The target, a putative bacterial pterin-4-alpha-carbinolamine dehydratase: MHQRLNSTEIDQGLKQLHNWTLDAHNASIHNEWEFDSFKSAMRFFLKIGELAEKLDHHPELLSNFRHIKIRLMTHDAYGLTCKDFELAIEIDQLIKQEFSAHLS

The starting design, a 73-residue minibinder: EEEEEEFEEELEEKDTYHLRRRVNFEEMRRLIEALADFLSEREGSFDEIIIELFYLSDGSKDNILEIRVRRKQ

Folding the sequences together gives this model.
């Protein structure tokens, strides 16, 4: 069972990420991207699904046309755990390695 | 597939489409791929294409997929 992170641990985790925002209750982090096409946004959406399966940790995803928002939290911890940051790191890597040329 | 044909028919007959369904990963993949194929060719015809995926905290690997599409008036 993963333990909820304290504010110091959250701040340190955020320093390793790119453009993730902590919510007002320190319970979730989120990020968003604008893709150059609907097809590339959907490919990203599907890649996130694959990553969630691999890590056994699932984000909230919202797509509006080419715009994707992702929110991470650990529901049974009522906040953020290291699983959230592990997934966020992998998402940043995915963007950098496969999708940087497809962002607007 | 049956969901994909229902989506296409509903949008041809109506201005909107709404789906909310519990899905596993393969079901989600199939639906998103079909939507991407259909909507990408017609992107300019719609003023709303919203796809949401919510995690269920019931010990399953299933998620709730919600899709809302609206044709431009």
């Amino acid at each position: 069972m993963h333990q909820r992170l304290n504010s110091t641990e959250i701040d340190q985790g955020l320093k390793q990420l790119h453009n993730w925002t902590l919510d007002a209750h320190n319970a979730s982090i989120h990020n968003e991207w604008e893709f150059d096409s609907f097809k590339s946004a959907m490919r990203f959406f599907l890649k996130i699904g694959e990553l969630a399966e691999k890590l056994d940790h699932h984000p909230e995803l919202l797509s509006n046309f080419r715009h994707i928002k992702i929110r991470l939290m650990t529901h049974d911890a009522y906040g953020l755990t290291c699983k959230d940051f592990e997934l966020a790191i992998e998402i940043d890597q995915l963007i950098k390695q496969e999708f940087s040329a497809h962002l607007s | 597939e049956e969901e994909e044909e229902e989506f296409e028919e509903e949008l041809e007959e109506k201005d909107t489409y709404h789906l909310r369904r519990r899905v596993n990963f393969e079901e989600m993949r199939r639906l998103i791929e079909a939507l991407a194929d259909f909507l990408s060719e017609r992107e300019g015809s719609f003023d709303e294409i919203i796809i949401e995926l919510f995690y269920l905290s019931d010990g399953s690997k299933d998620n709730i997929l919600e899709i809302r599409v609206r044709r431009k008036q």

The site combined a helix and a strand of the target. The helix presented hydrophobic F38, M42, F45 and L46, followed by G49 and the acidic E50 and E53. The strand ran from E60 to N64, with H58, F65, R66 and H75 nearby. The binder laid its second helix against the target helix and paired its second strand with the target strand through backbone hydrogen bonds.

All structures and binding effects described here were computed, and none was measured. Each variant was built on and compared with the incumbent, the best design up to that point. Mutations always refer to the binder.

## Variant 1

I50K/I51K/N63T put two lysines into the pairing strand. I50 had rested against target N64, while I51 had packed on target M42 and F45 and formed a backbone hydrogen bond with S63. Binder N63 only grazed target H58.

The result was a large predicted loss. K51 touched target F38 but lost the isoleucine's packing and backbone bond, and K50 barely reached target N64. A charge in a hydrophobic seam was the likeliest cause, although no mutation was tested alone.

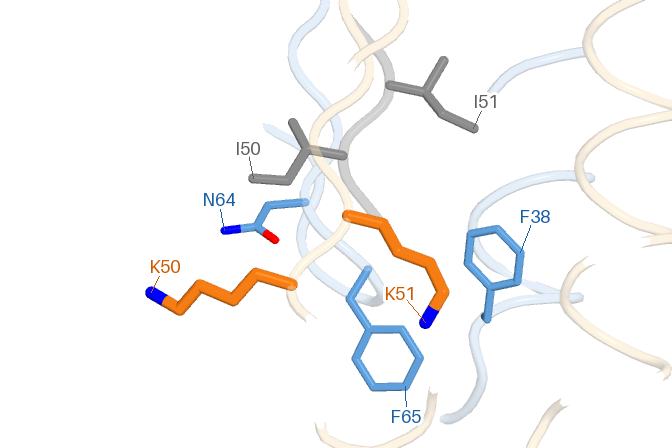
I51K and I50K near target F38, N64 and F65, with the old binder laid onto the new pose; old side chains are gray, new ones orange and target residues blue. These views use one predicted model apiece and draw its polar contacts as dashes; the description keeps to bonds found in a majority of the models.

## Variant 2

In D37A/S40E/E48A, the binder gave up helical D37, which had formed a salt bridge with target K39. S40 had brushed target F38 and K39, and strand residue E48 had brushed F65.

Predicted affinity stayed about the same, and the starting design remained the incumbent. Neither alanine held a steady contact, E40 barely touched target K39, and binder E43 lost its salt bridge to target R66. These ion pairs apparently added little, as is common where water competes for the charges.

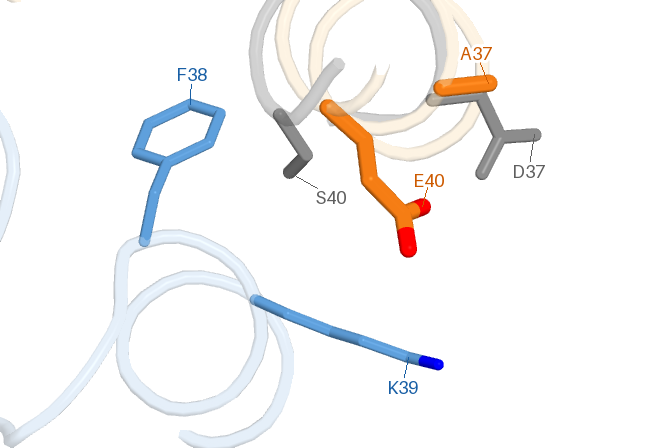
S40E and D37A beside target F38 and K39.

## Variant 3

E52R/S57E reversed the charge of strand residue E52, which lay against target L62, and replaced a loop serine with no steady contact.

Binding was predicted to be essentially unchanged, so neither mutation was kept. R52 still packed on target L62, and E57 remained uninvolved. Glutamate and arginine both have a nonpolar stem, which may have been all the leucine needed.

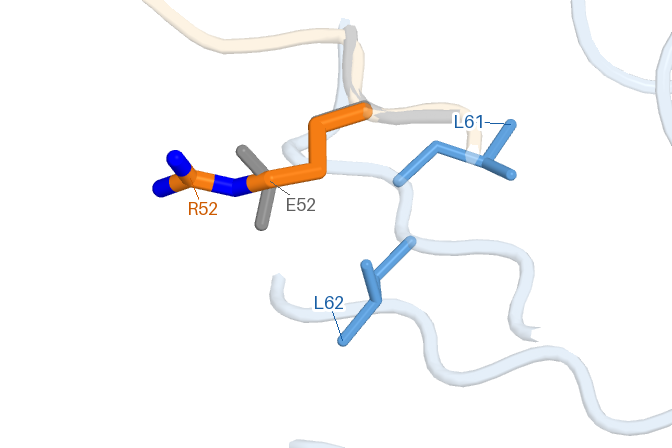
E52R with target L61 and L62.

## Variant 4

F25D/L53N made two hydrophobic positions polar. Helical F25 had covered target G49, E50 and E53, and strand residue L53 had packed on target F45 and L61.

This variant was predicted to bind much more weakly. N53 kept the backbone bond to target L61 but none of the packing, and D25 placed a negative charge close to target E53. Lost hydrophobic burial and charge repulsion could both have contributed.

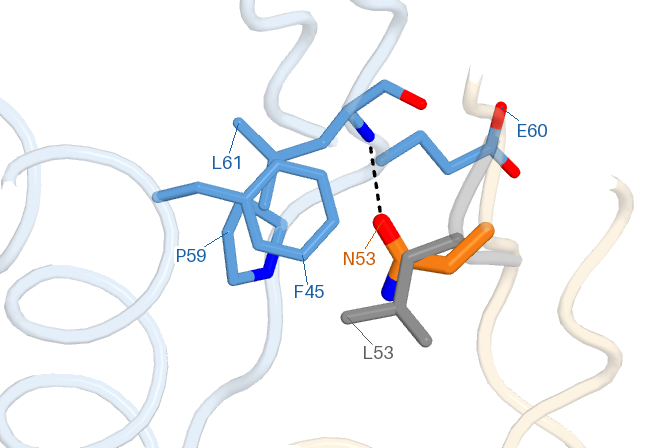
L53N among target F45, P59, E60 and L61.

## Variant 5

F25Y/E52H added a hydroxyl to the ring over target G49, E50 and E53, and replaced the glutamate lying on target L62.

The pair was predicted to improve binding and became the incumbent. Y25 retained the phenylalanine's contacts. H52 packed on target L62 and E60 and hydrogen-bonded to E60, while the salt bridges to target R66 and D56 disappeared. Exchanging an acid for a hydrogen-bond partner beside E60 plausibly helped, but the tyrosine's share could not be separated.

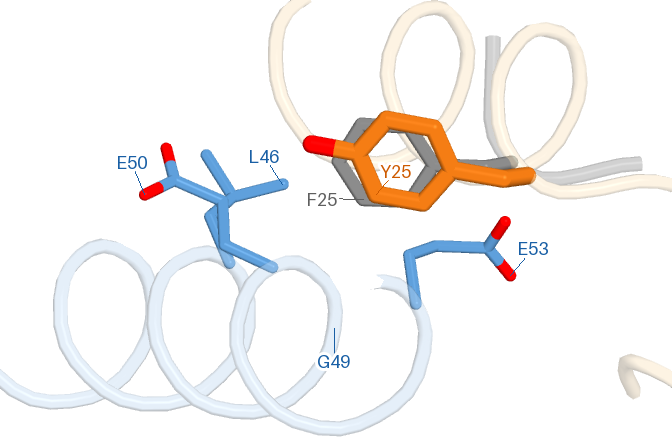
F25Y over target L46, G49, E50 and E53.

## Variant 6

E43T/I49Q altered a loop glutamate and a strand isoleucine that both packed on target F38 and F65.

There was no appreciable predicted change, and the incumbent stood. T43 made no steady contact. Q49 lost target F38 but kept its packing and backbone bond with F65. Elsewhere, binder D58 gained contacts with target T74 and H75. Either this end of the interface tolerated polar side chains or the new contacts compensated.

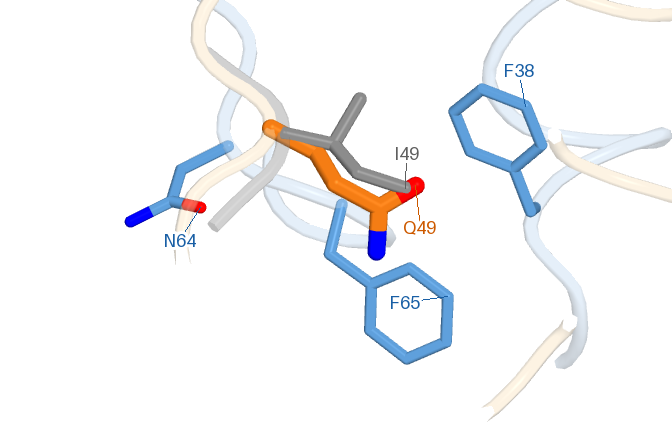
I49Q beside target F38, N64 and F65.

## Variant 7

I32S/I49V/L53I changed three aliphatic residues. Helical I32 had packed on target M42, F45 and L46; in the strand, I49 had touched target F38 and F65, and L53 target F45 and L61.

Predicted affinity decreased sharply. V49 and I53 preserved their predecessors' contacts, but S32 barely reached target F45 and L46, and binder M28 and R29 lost their packing on those residues. A small polar serine probably left this hydrophobic patch poorly covered, though isoleucine's different branching at 53 may also have mattered.

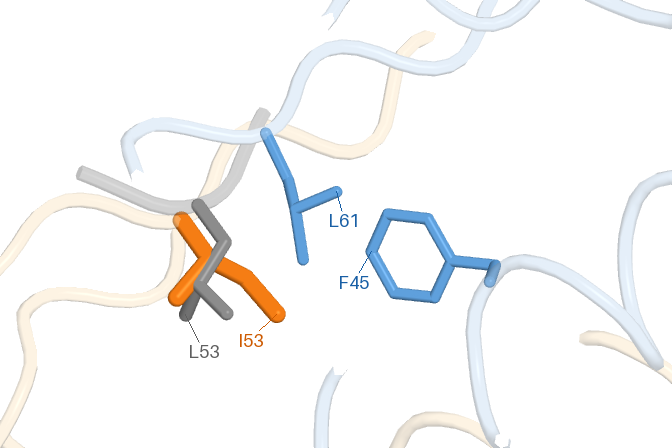
L53I against target F45 and L61.

## Variant 8

I32M/S40D substituted a longer, unbranched chain for the isoleucine on target M42, F45 and L46, and an acid for the serine skirting target F38 and K39.

The combination was predicted to impair binding. M32 packed on target F45 and L46 but no longer on M42, and D40 barely touched target K39. Flexible methionine may have fitted less well than a compact side chain, or aspartate, a poor helix former, may have unsettled the binder helix.

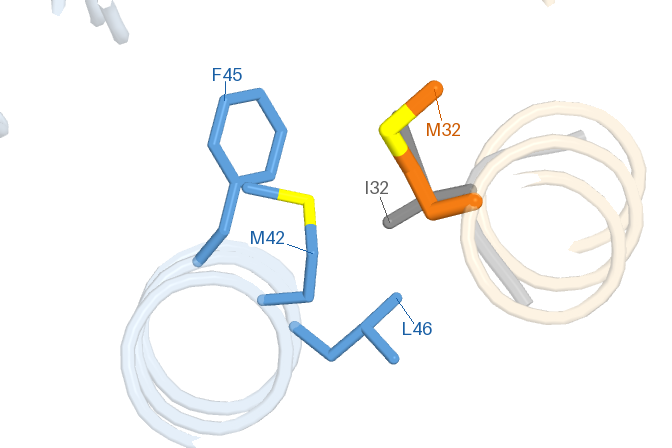
I32M facing target M42, F45 and L46.

## Variant 9

I32V/L35I/I50T shortened the same isoleucine on target M42, F45 and L46. It also changed helical L35, which grazed target F38, and strand residue I50, by then only loosely touching target L62, S63 and N64.

A predicted gain made this the new incumbent. V32 packed on target F45 and L46, I35 had no steady contact, and T50 packed on target N64. Binder M28 and R29 lost their packing. Threonine favors strands and may have suited its polar neighbor, but the contacts did not clearly explain the gain. Valine also lacked the target M42 contact, so its loss was an unlikely explanation for variant 8.

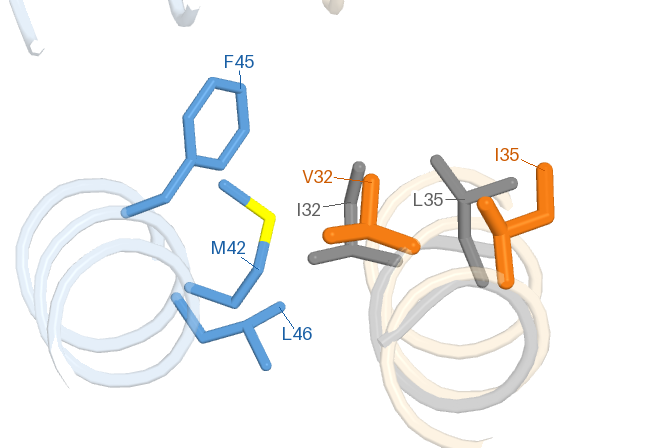
I32V and L35I near target M42, F45 and L46.

## Variant 10

Y25K/E48Q/L53A replaced the ring over target G49, E50 and E53, the glutamate grazing target F65, and the leucine on target F45 and L61.

The variant was predicted to bind far more weakly. A53 kept its backbone bond and touched target F45, but no longer packed on L61. K25 formed no salt bridge with the nearby acids, Q48 barely met target N64, and binder T50 lost its packing there. Alanine was probably too short for the leucine's space, with the missing ring a possible further cost.

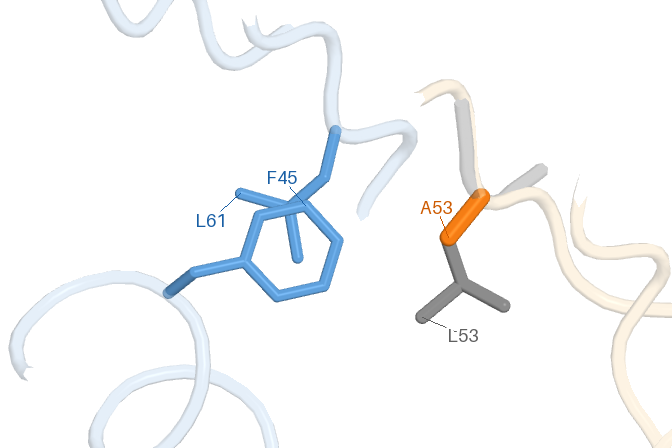
L53A with target F45 and L61.

## Variant 11

A36M/T50L/F54Y enlarged helical A36, which touched target M42, and strand residues T50 and F54, which lay on target N64 and E60 respectively.

Predicted binding hardly moved, and the mutations were dropped. M36 reached target K39 and L46 as well as M42, while L50 and Y54 kept the existing contacts. There was evidently room for methionine, but the extra contact brought no net benefit.

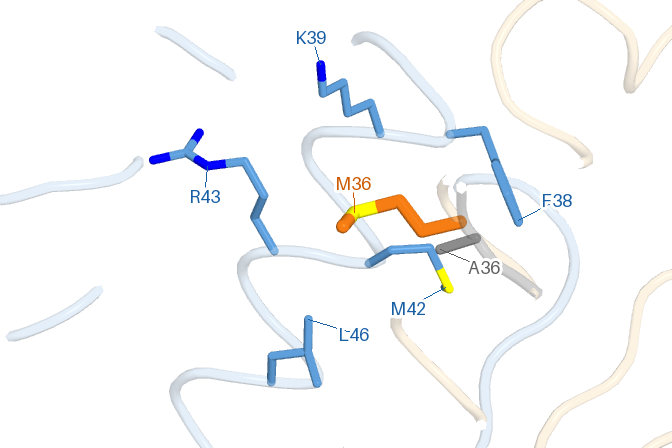
A36M among target F38, K39, M42, R43 and L46.

## Variant 12

S40G/N63Y changed two marginal residues: helical S40, near target F38 and K39, and N63 on the binder's third strand, near target H58.

Affinity was predicted to be similar, leaving the incumbent in place. Y63 packed on target H58 and hydrogen-bonded to H58 and E53, while G40 stayed marginal. Binder S57 also engaged target H75, and binder K61 paired with target D56. The new polar bonds may merely have replaced bonds to water, or glycine's cost to the helix may have offset them.

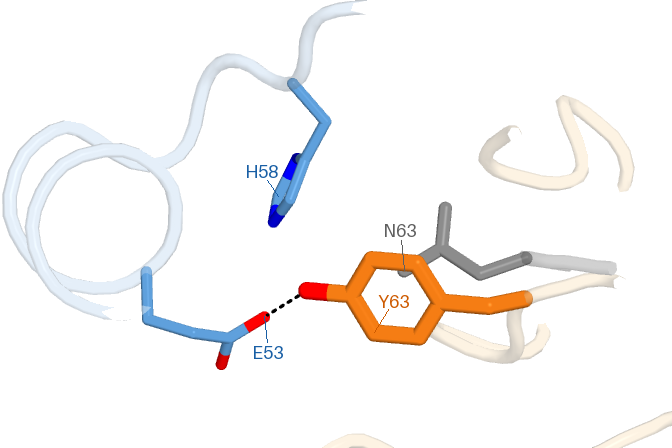
N63Y beside target E53 and H58.

## Variant 13

A36S/E41I added a hydroxyl to the alanine on target M42 and replaced a loop glutamate that had no steady target contact.

A predicted loss followed. S36 still packed on target M42, I41 made no steady contact, and binder M28 and R29 regained their packing on the target helix. The contacts offered no explanation.

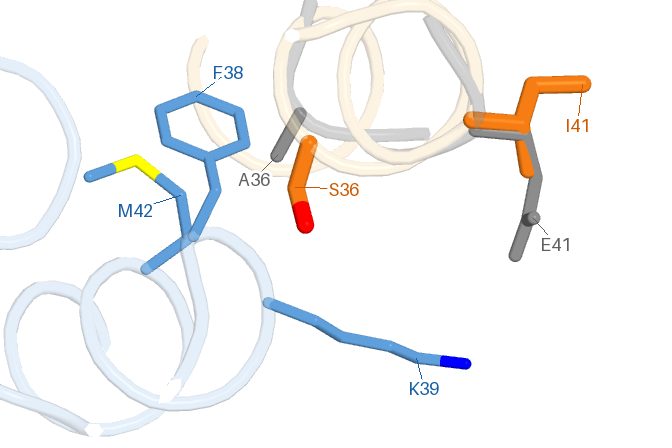
A36S and E41I near target F38, K39 and M42.

## Variant 14

M28R/S57F/N63T involved three lightly engaged residues. Helical M28 had skimmed target F45, L46 and G49, loop residue S57 target H75, and N63 target H58.

These mutations were predicted to impair binding severely. R28 formed a salt bridge with target E53 and F57 packed on target H75, but T63 made no steady contact and binder Y25 lost target E50. Arginine may have been a poor neighbor for the hydrophobic patch. N63T, also present in variant 1, was another suspect.

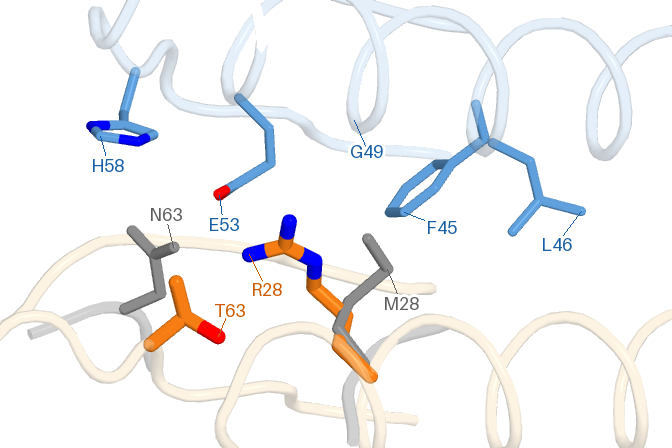
M28R and N63T with target F45, L46, G49, E53 and H58.

## Variant 15

A36S/F46Y repeated the mutation of the alanine on target M42, this time alongside a loop phenylalanine that grazed target F65.

The prediction was essentially neutral, and the incumbent was retained. S36 packed on target M42 as before, and Y46 remained marginal. Serine thus seemed tolerable, pointing to E41I as the likelier liability in variant 13.

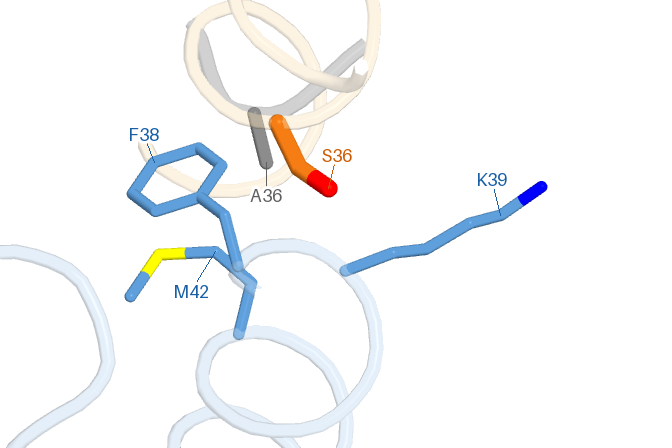
A36S beside target F38, K39 and M42.

## Variant 16

E41I/E48Q removed two binder acids, the first without a steady contact and the second barely touching target F65.

Predicted affinity decreased. Neither replacement gained a contact; binder R29 recovered target L46, but binder E43 lost target F38. With both E41I variants predicted weaker, isoleucine may have disturbed the loop leading to the pairing strand, though a role for E48Q was not excluded.

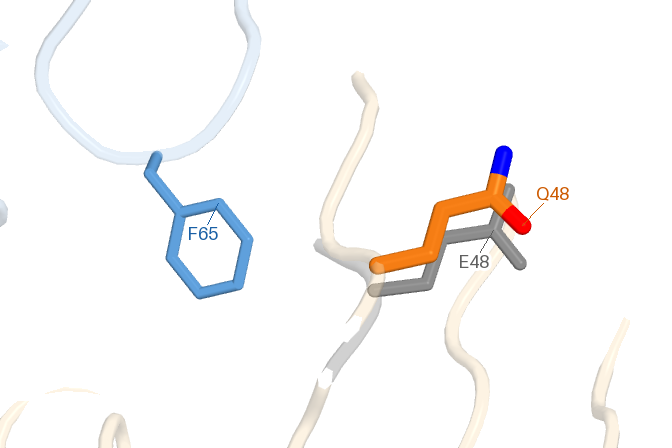
E48Q near target F65.

## Variant 17

Y25S/E43D/L56A shortened three side chains. Y25 had covered target G49, E50 and E53, E43 had packed on target F38 and F65 and paired with R66, and loop residue L56 had brushed target H75.

The variant was predicted to bind about as well as the incumbent and was not adopted. S25 packed on and hydrogen-bonded to target E53, D43 kept only target F38, and A56 had no steady contact. The ring therefore appeared replaceable, which shifted suspicion in variants 4 and 10 toward binder position 53.

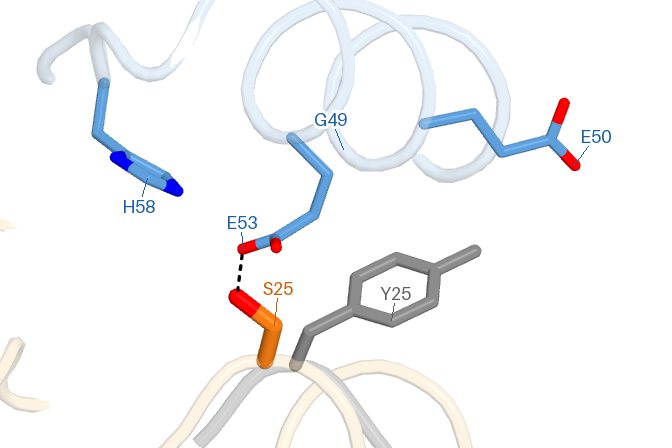
Y25S with target G49, E50, E53 and H58.

## Variant 18

E43K/E48R/L53R introduced three positive charges. E43 had engaged target F38, F65 and R66, E48 had grazed F65, and L53 had packed on target F45 and L61.

The predicted loss was large. R53 retained only the backbone bond to target L61, K43 had no steady contact, and R48 barely touched target N64, where binder T50 lost its packing. Since losing E43's contacts had been tolerated before, a charge in the leucine's hydrophobic site was probably the main cost.

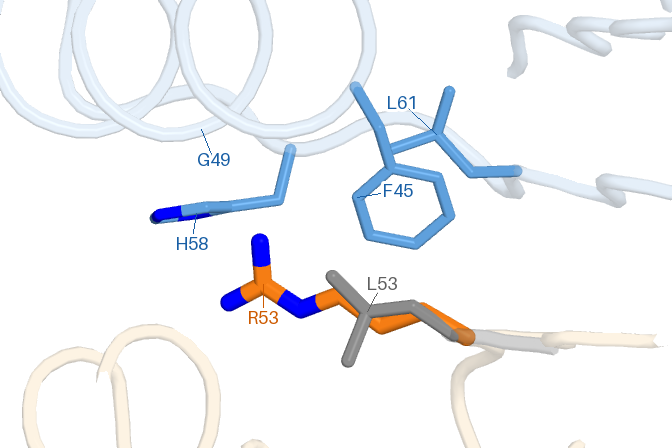
L53R among target F45, G49, H58 and L61.

## Variant 19

E33I/I49Y/S60N changed helical E33, which lay on target L46, strand residue I49, which packed on target F38 and F65, and a loop serine without steady contacts.

This design was predicted to bind more weakly. I33 and Y49 kept the old contacts, and N60 gained none. Binder A36 now touched target F38, while binder E43 lost it. The bulky tyrosine may have crowded that corner, but its effect was not isolated.

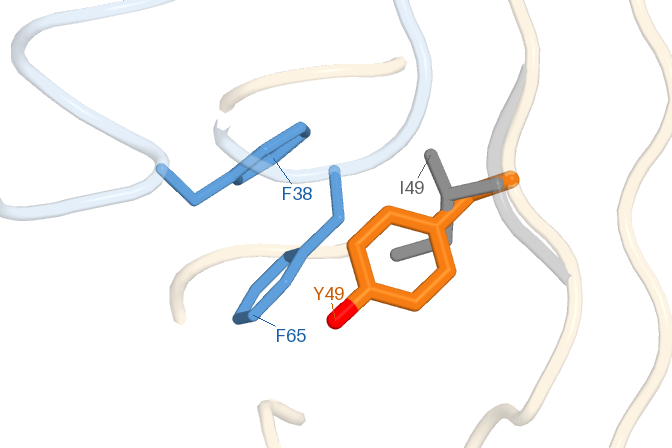
I49Y against target F38 and F65.

## The final design

Variant 9 was the best overall, carrying F25Y/I32V/L35I/I50T/E52H: EEEEEEFEEELEEKDTYHLRRRVNYEEMRRLVEAIADFLSEREGSFDEITIHLFYLSDGSKDNILEIRVRRKQ

It was predicted to bind much more tightly than the starting design, and its interface was modelled with confidence.

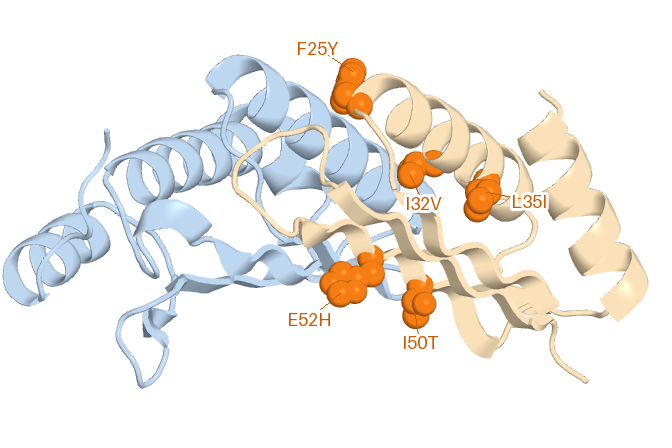
The final complex, with the target pale blue, the binder pale orange and the side chains that differ from the start as orange spheres.

## What the target wants

The predictions favored a binder strand paired with target L61, S63 and F65 through the backbones of positions 53, 51 and 49, with hydrophobic side chains covering target F45 and its neighbors. Leucine at 53 and isoleucine at 51 appeared central: every replacement accompanied a large predicted loss, although always alongside other mutations. On the binder helix, position 32 favored a compact, branched hydrophobe such as valine or isoleucine, with A36 and L39 covering target M42 and F38.

Around that core, the predictions favored histidine at binder position 52 beside target E60, threonine at 50 beside target N64, and tyrosine at 25, though serine was tolerated there. Binder Y55 and D58 extended the interface to target H75. Peripheral salt bridges and extra rim contacts brought little predicted benefit.

The changes to avoid, on these predictions, were charged or polar side chains at binder positions 32, 51 and 53, and a shortened one at 53. Less certain liabilities were a charge at 25, arginine at 28, isoleucine at 41, tyrosine at 49 and threonine at 63.